# Shaping a minibinder against a Paenibacillus alkylhydroperoxidase family enzyme

The target is a Paenibacillus enzyme of the alkylhydroperoxidase family that contains a CxxC motif. The site is a largely helical surface, with a nonpolar patch bordered by charged side chains and a proline-rich loop.

Target sequence: MPIISFSTHGETPFQRLLGHQPSVMQHWNSLGDVLAGDSLLSARLKEEVRRTLAQRNGCMYCRAKGQPDPKPEEAAISMATGLAELFLQTGGNVDSAVFPVLREHFSDAQLSELCAWICFTIASQWFGAALRLEPEKDIPTP

Starting binder, 66 residues: QELDLSLLTQEEVERIFDEAEEEVEKEVEELAEAAGDEEEAYYYRTSFNERKLTAIVEKARKKLAQ

In silico complex, binder last:
């Protein structure tokens, strides 16, 4: 069981933890939907980033939603997931020298989206980890 | 600290990326094979992309310093 109770708002266990403040939950979900979808970066690339972060972030609920490809064929996905790992290792204080390398694959607009997705995903996964949110198969459906 | 890859030819950049990938692939497999259990082995294998990015930066710095 998570450290706090589930609220009655939200369609997922994660959302129900957030839904004690329904407005926060609604805006968090809306931002997540915008960031996760196909945009300047493909939804597939962003899902690989999410899965990579979930392996390391301590959120068992998040980890249970899928395993990353450890060696993706696409160079852009490899670079994006590598950056995500560096964010975790450094607490966001990434060596700025990585960005010229990333620019071989990404525009400034894409790097903005990538970093925003990484930060949003880490925040979500730390929320789940801190509150001990368990894998969905271990949580009774409403 | 600017790392300016435009000072390198496309062939030099591609070689740096290829050499980093080959080097890291070998390093990661050696670590995974020496690992004490499958979870530790998986940890090393999933560190591939971070290690590759770090290696590319190091190789590019060395090349530009020459």
């Amino acid at each position: 069981m998570p450290i706090i109770s589930f609220s009655t708002h939200g369609e997922t266990p994660f959302q129900r933890l957030l839904g004690h403040q329904p407005s926060v939950m609604q805006h968090w979900n809306s931002l997540g939907d915008v960031l996760a979808g196909d945009s300047l970066l493909s939804a597939r690339l962003k899902e690989e980033v999410r899965r990579t972060l979930a392996q390391r972030n301590g959120c068992m609920y998040c980890r249970a939603k899928g395993q990353p490809d450890p060696k993706p064929e696409e160079a852009a996905i490899s670079m994006a997931t590598g950056l995500a790992e560096l964010f975790l290792q450094t607490g966001g204080n990434v060596d700025s020298a990585v960005f010229p390398v990333l620019r071989e694959h990404f525009s400034d607009a894409q790097l903005s989206e990538l970093c925003a997705w990484i930060c949003f995903t880490i925040a979500s996964q730390w929320f789940g980890a801190a509150l001990r949110l368990e894998p969905e198969k271990d949580i009774p459906t409403p | 600290q600017e790392l300016d890859l435009s000072l390198l030819t496309q062939e030099e950049v591609e070689r740096i990326f290829d050499e980093a990938e080959e080097e890291v692939e070998k390093e990661v497999e050696e670590l995974a094979e020496a690992a004490g259990d499958e979870e530790e082995a998986y940890y090393y294998r999933t560190s591939f992309n971070e290690r590759k990015l770090t290696a590319i930066v190091e190789k590019a710095r060395k090349k530009l310093a020459q």

The binder's second helix lies across the site, setting L53 among target G82, L83, L86, V98, V101 and L102. Its first helix supplies F17, which meets target V101 and E104, and the acidic pair E21 and E25, which form salt bridges with target K71. All structures here, and all verdicts on whether a swap helps, harms or preserves binding, are computed rather than measured.

## R61K

The R61K candidate comes out about level with the starting design in the prediction. Lysine keeps arginine's salt bridge to target D95, suggesting that either positive side chain serves here. The starting design remains the running best.

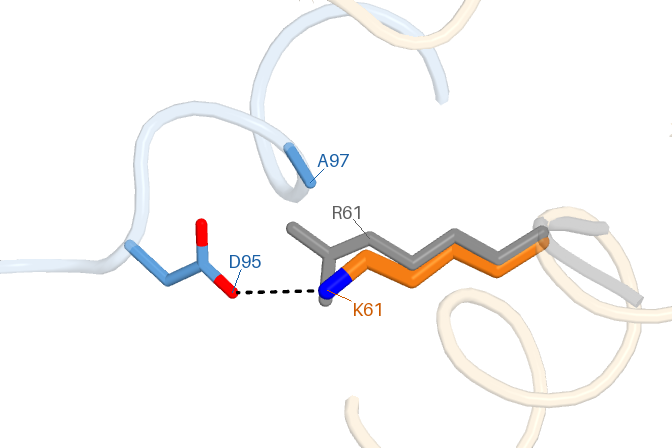
R61K beside target D95 and A97, with the old side chain gray, the new one orange and target residues blue. Here and below, any dashes link polar atoms that lie close in one sampled model; some don't hold up in repeat predictions, and the text doesn't count them.

## L5Y + F17G + N49K

With L5Y + F17G + N49K, the candidate comes out behind in the prediction. Tyrosine preserves leucine's contacts, but glycine gives up those of binder F17 with target V101 and E104. Lysine trades asparagine's hydrogen bonds to target S78, T81 and the P70 backbone for bonds to T52 and the D69 backbone. Either disruption could contribute.

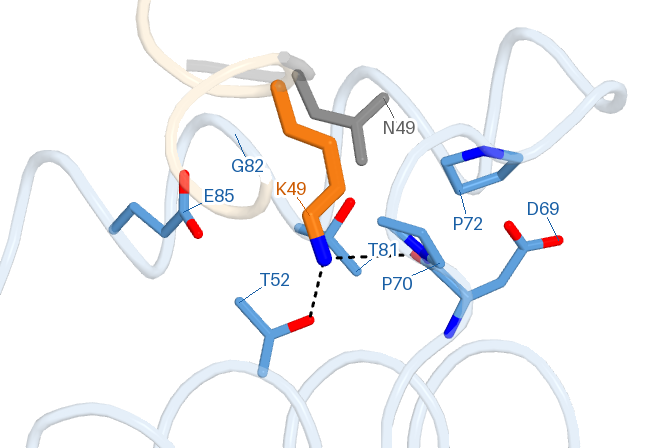
N49K among target T52, D69, P70, P72 and T81.

## L3K + N49Y + E50S

L3K + N49Y + E50S falls far behind in the prediction. Originally, binder L3 rests against target A97 and P100, while binder N49 and E50 both form hydrogen bonds across the interface. The candidate cannot be placed reliably on the target, so what replaces these contacts is unknown.

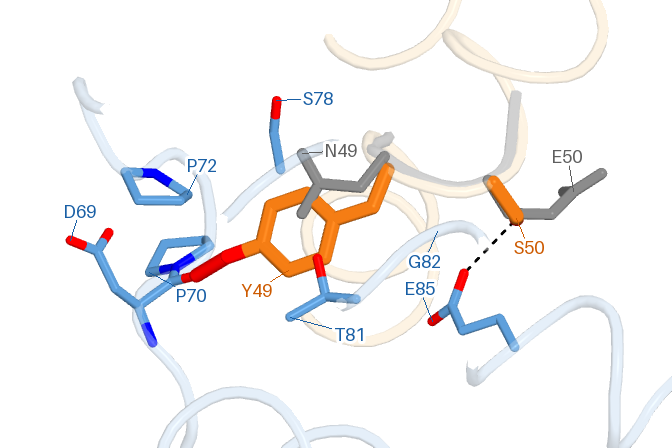
N49Y and E50S near target P70, S78, T81 and E85.

## T46E + F48Q + R61Y

The prediction puts T46E + F48Q + R61Y far behind the running best. The replaced residues engage target R56, K71 and D95, respectively. No dependable bound arrangement emerges, perhaps because several supports around the site change at once.

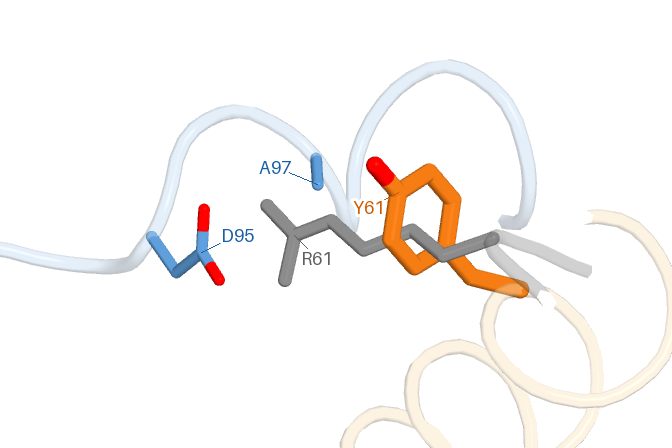
R61Y near target D95 and A97, with the candidate superimposed on the earlier design's pose.

## L5A + I56L + R61F

L5A + I56L + R61F comes out far behind in the prediction. Binder L5 and I56 originally meet target V101, and phenylalanine cannot reproduce the salt bridge to target D95. With the candidate's placement uncertain, these are only possible causes.

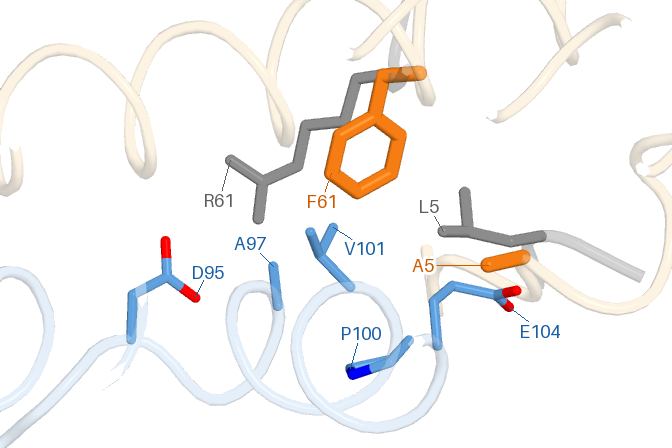
L5A and R61F with target D95, A97, P100, V101 and E104.

## N49H + T54D + R61K

Combining N49H + T54D + R61K leaves the candidate far behind in the prediction. Histidine keeps the hydrogen bonds to target P70 and S78 but loses the one to T81. Aspartate brings a charge close to nonpolar target L86, a plausible penalty. Lysine this time makes no bridge to target D95, so a contact preserved by a lone swap need not survive in a combination.

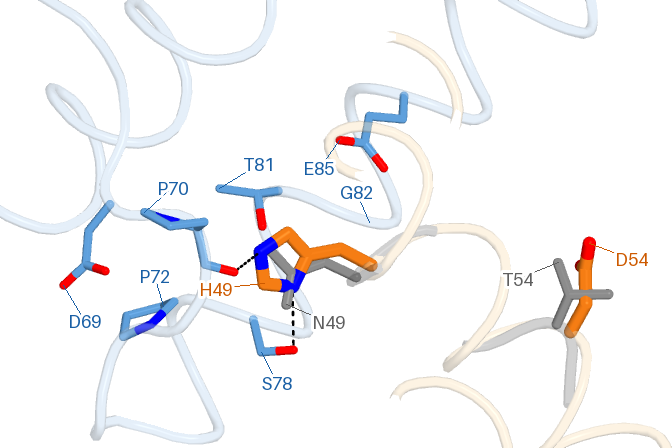
N49H and T54D with target P70, P72, S78 and T81.

## Y43R + T54V + I56F

In the prediction, Y43R + T54V + I56F ends up far behind. Where tyrosine lies against target R56, arginine makes a backbone hydrogen bond but also brings positive charges together, and binder T46 loses its own backbone bond to that residue. Valine still skims target L86 and phenylalanine still meets target V101. Repulsion is a reasonable suspect, though it is not tested alone.

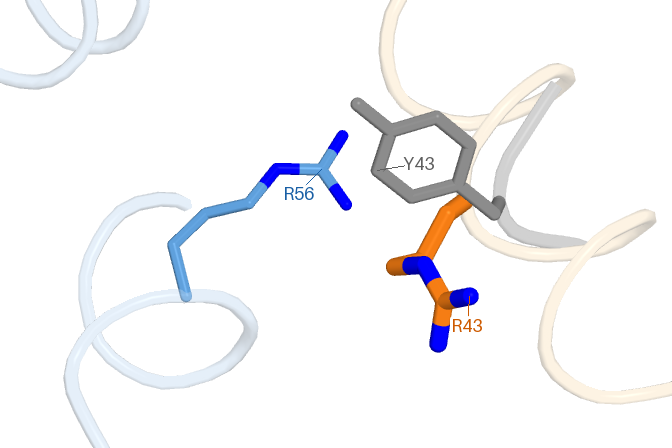
Y43R beside target R56.

## Q1M + N49A + K52F

Q1M + N49A + K52F roughly ties with the running best in the prediction and is not carried forward. Alanine sits against target S78 and T81 without asparagine's hydrogen bonds, and phenylalanine takes over lysine's contact with target M79. Those bonds may be dispensable, although a new salt bridge from binder E2 to target R103 could be compensating.

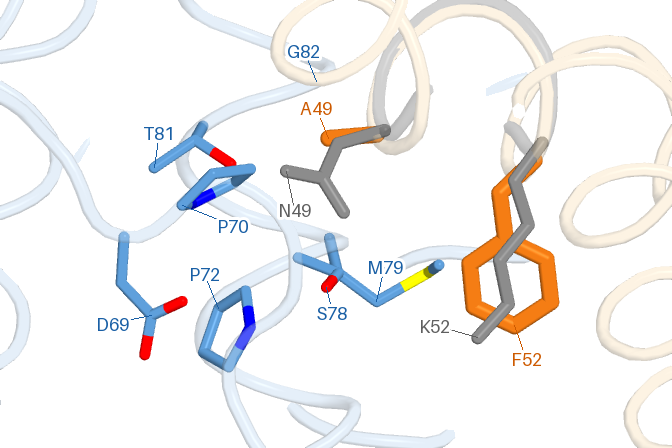
N49A and K52F near target S78, M79 and T81.

## F17A + F48Q + R61N

The F17A + F48Q + R61N candidate lands far behind in the prediction. Alanine no longer reaches target V101 and E104, glutamine only grazes target K71, and asparagine lets go of target D95. The bridge from binder E25 to target K71 also disappears, as do the bonds from binder T46 to target R56. The cost may be spread over these losses.

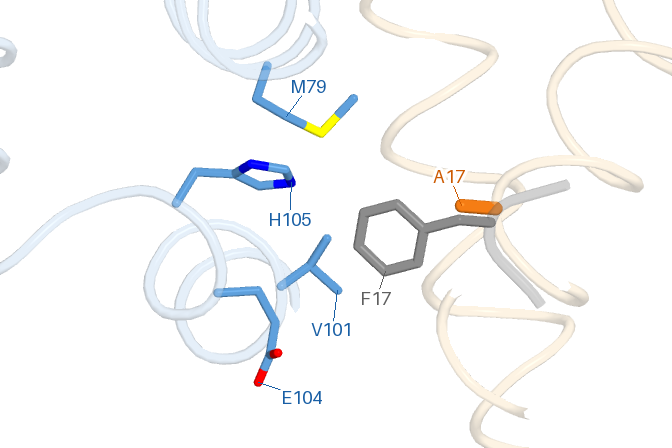
F17A facing target M79, V101, E104 and H105.

## N49Y + E50S + K52F

N49Y + E50S + K52F comes out behind by a wide margin in the prediction. Serine retains the hydrogen bond to target Q89, and phenylalanine the contact with target M79. Tyrosine lies against target S78 and M79 without asparagine's bonds. Since the alanine candidate also lacks those bonds yet holds level, bulk may be the trouble, although E50S could share the blame.

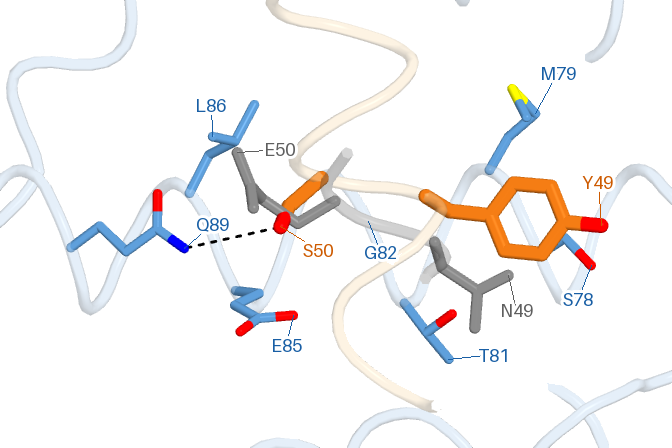
N49Y and E50S with target S78, M79, E85, L86 and Q89.

## L53W

The single swap L53W drops the candidate far behind in the prediction. Leucine nestles in the nonpolar patch around target G82, L86 and V101, whereas tryptophan yields no trustworthy complex. Its large, rigid ring system probably exceeds the space available.

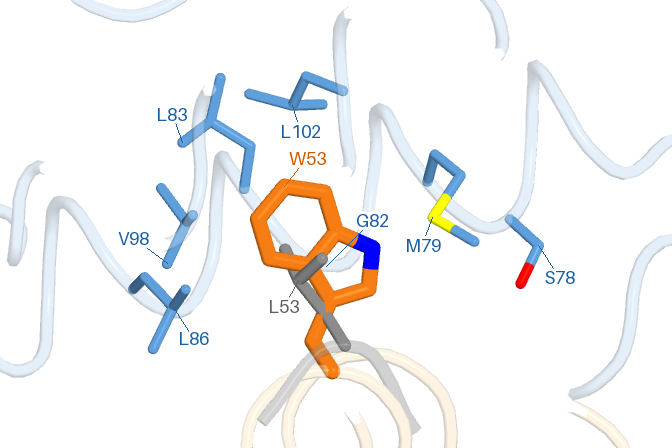
L53W among target G82, L83, L86, V98 and L102.

## F48L + T54V + V57L

The prediction places F48L + T54V + V57L far behind. In the running best, binder F48 leans on target K71, and binder V57 fits against target A97 and V98. All the new side chains are nonpolar, so shape may matter, but the modelled complex is too uncertain to show how.

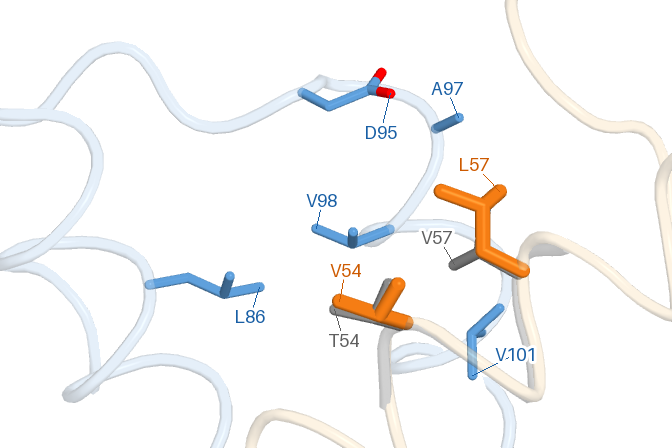
V57L and T54V near target L86, A97 and V98.

## E50V

E50V comes out ahead in the prediction and becomes the running best. Valine keeps glutamate's contacts with target E85 and L86 while giving up the hydrogen bond to Q89. Removing a negative charge beside target E85, and offering L86 a nonpolar neighbour, probably outweighs that loss. Subsequent candidates carry V50.

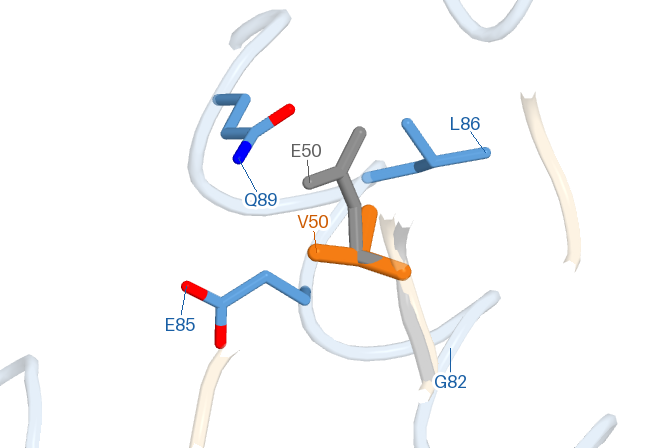
E50V beside target G82, E85, L86 and Q89.

## E25I + T54Y + V57A

Against the new running best, E25I + T54Y + V57A falls far behind in the prediction. Tyrosine makes fuller contact than threonine, reaching target L86 and V98. However, isoleucine meets target K71 without a salt bridge, and alanine retains little of valine's fit against target A97 and V98. These losses may outweigh the added contact, or the large ring may itself disturb the fit.

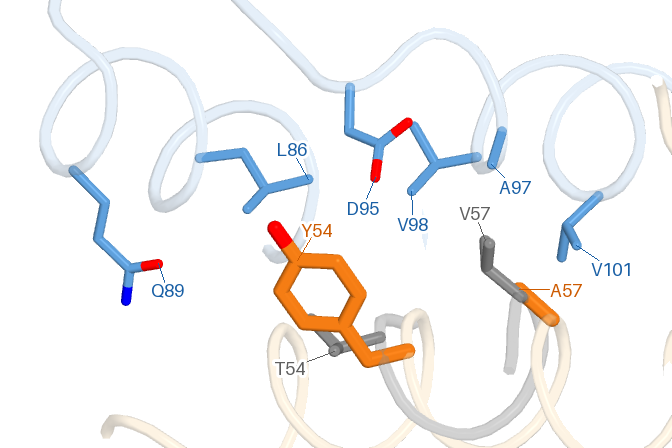
V57A and T54Y with target L86, A97, V98 and V101.

## E21W + L53S + V57N

With E21W + L53S + V57N, the candidate comes out far behind in the prediction. The swaps remove a charged partner of target K71 and put polar groups where leucine and valine cover the nonpolar patch. Both changes look unfavorable, though no reliable placement is available to check this.

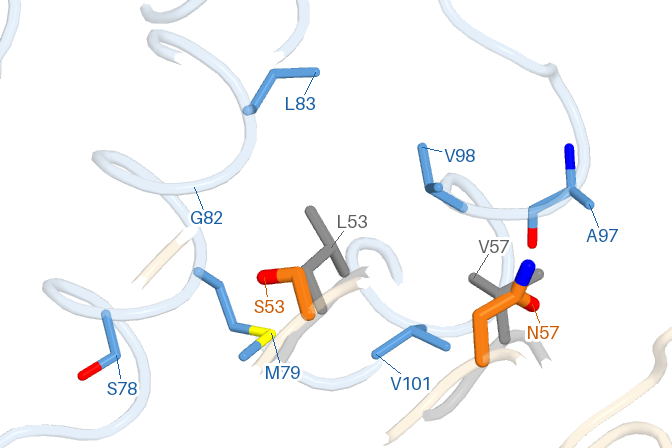
L53S and V57N near target G82, L83, A97, V98 and V101.

## S47T + N49P + T54L

S47T + N49P + T54L moves ahead in the prediction, and all three swaps are kept. Threonine, like serine, only brushes target R56. Proline fits against target S78 and T81 without asparagine's hydrogen bonds, and leucine turns a glancing contact with target L86 into a close one. Binder Y42 and R45 also gain contact with target P70. Better nonpolar fit is a plausible explanation, but no single swap can take the credit.

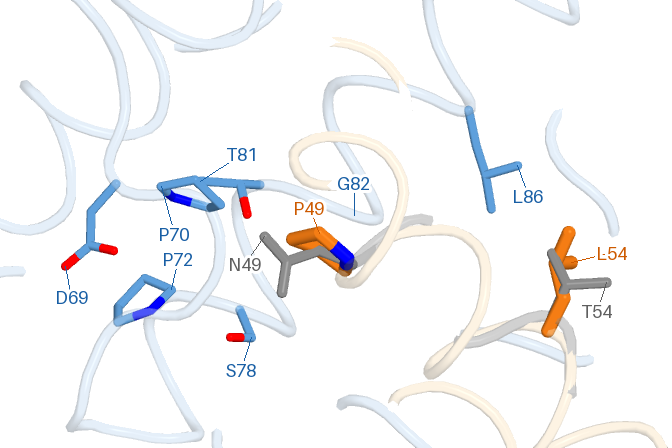
N49P and T54L with target P70, S78, T81 and L86.

## The final design: S47T + N49P + E50V + T54L

This candidate is the best overall. It comes out far ahead of the starting design in the prediction, and its interface is modelled with confidence.

Final sequence: QELDLSLLTQEEVERIFDEAEEEVEKEVEELAEAAGDEEEAYYYRTTFPVRKLLAIVEKARKKLAQ

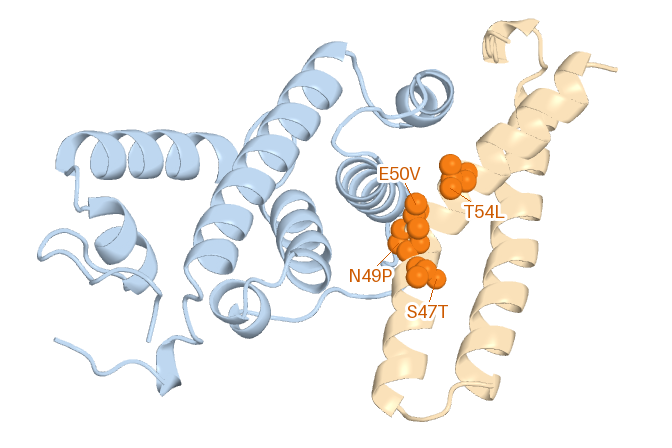
The whole final complex, with the target pale blue, the binder pale orange and the side chains that differ from the start as orange spheres.

## What this target wants from a binder

The predictions favor a nonpolar face of moderately sized side chains on the second helix. Binder L53 sits at its centre, against target G82, V98 and V101. Binder V50 and L54 cover target L86, binder V57 meets target A97 and V98, and binder I56, joined by L5 and F17, lies against target V101. At binder position 49, compact residues appear to suit target S78 and T81, whereas every candidate with lysine, histidine or tyrosine there falls behind.

Around this centre, the favored design matches charges: binder E21 and E25 with target K71, binder E39 with target R63, and binder R61 with target D95, where lysine does about as well as a lone swap. It also keeps binder Y43 and T46 against target R56, and binder F48 against target K71.

The single swaps give the clearest predicted preferences: leucine over tryptophan at binder position 53, and valine over glutamate at 50. More tentatively, the combinations argue against shrinking binder F17 or V57, adding polar groups over the nonpolar patch, placing a positive charge beside target R56, or giving up the surrounding salt bridges.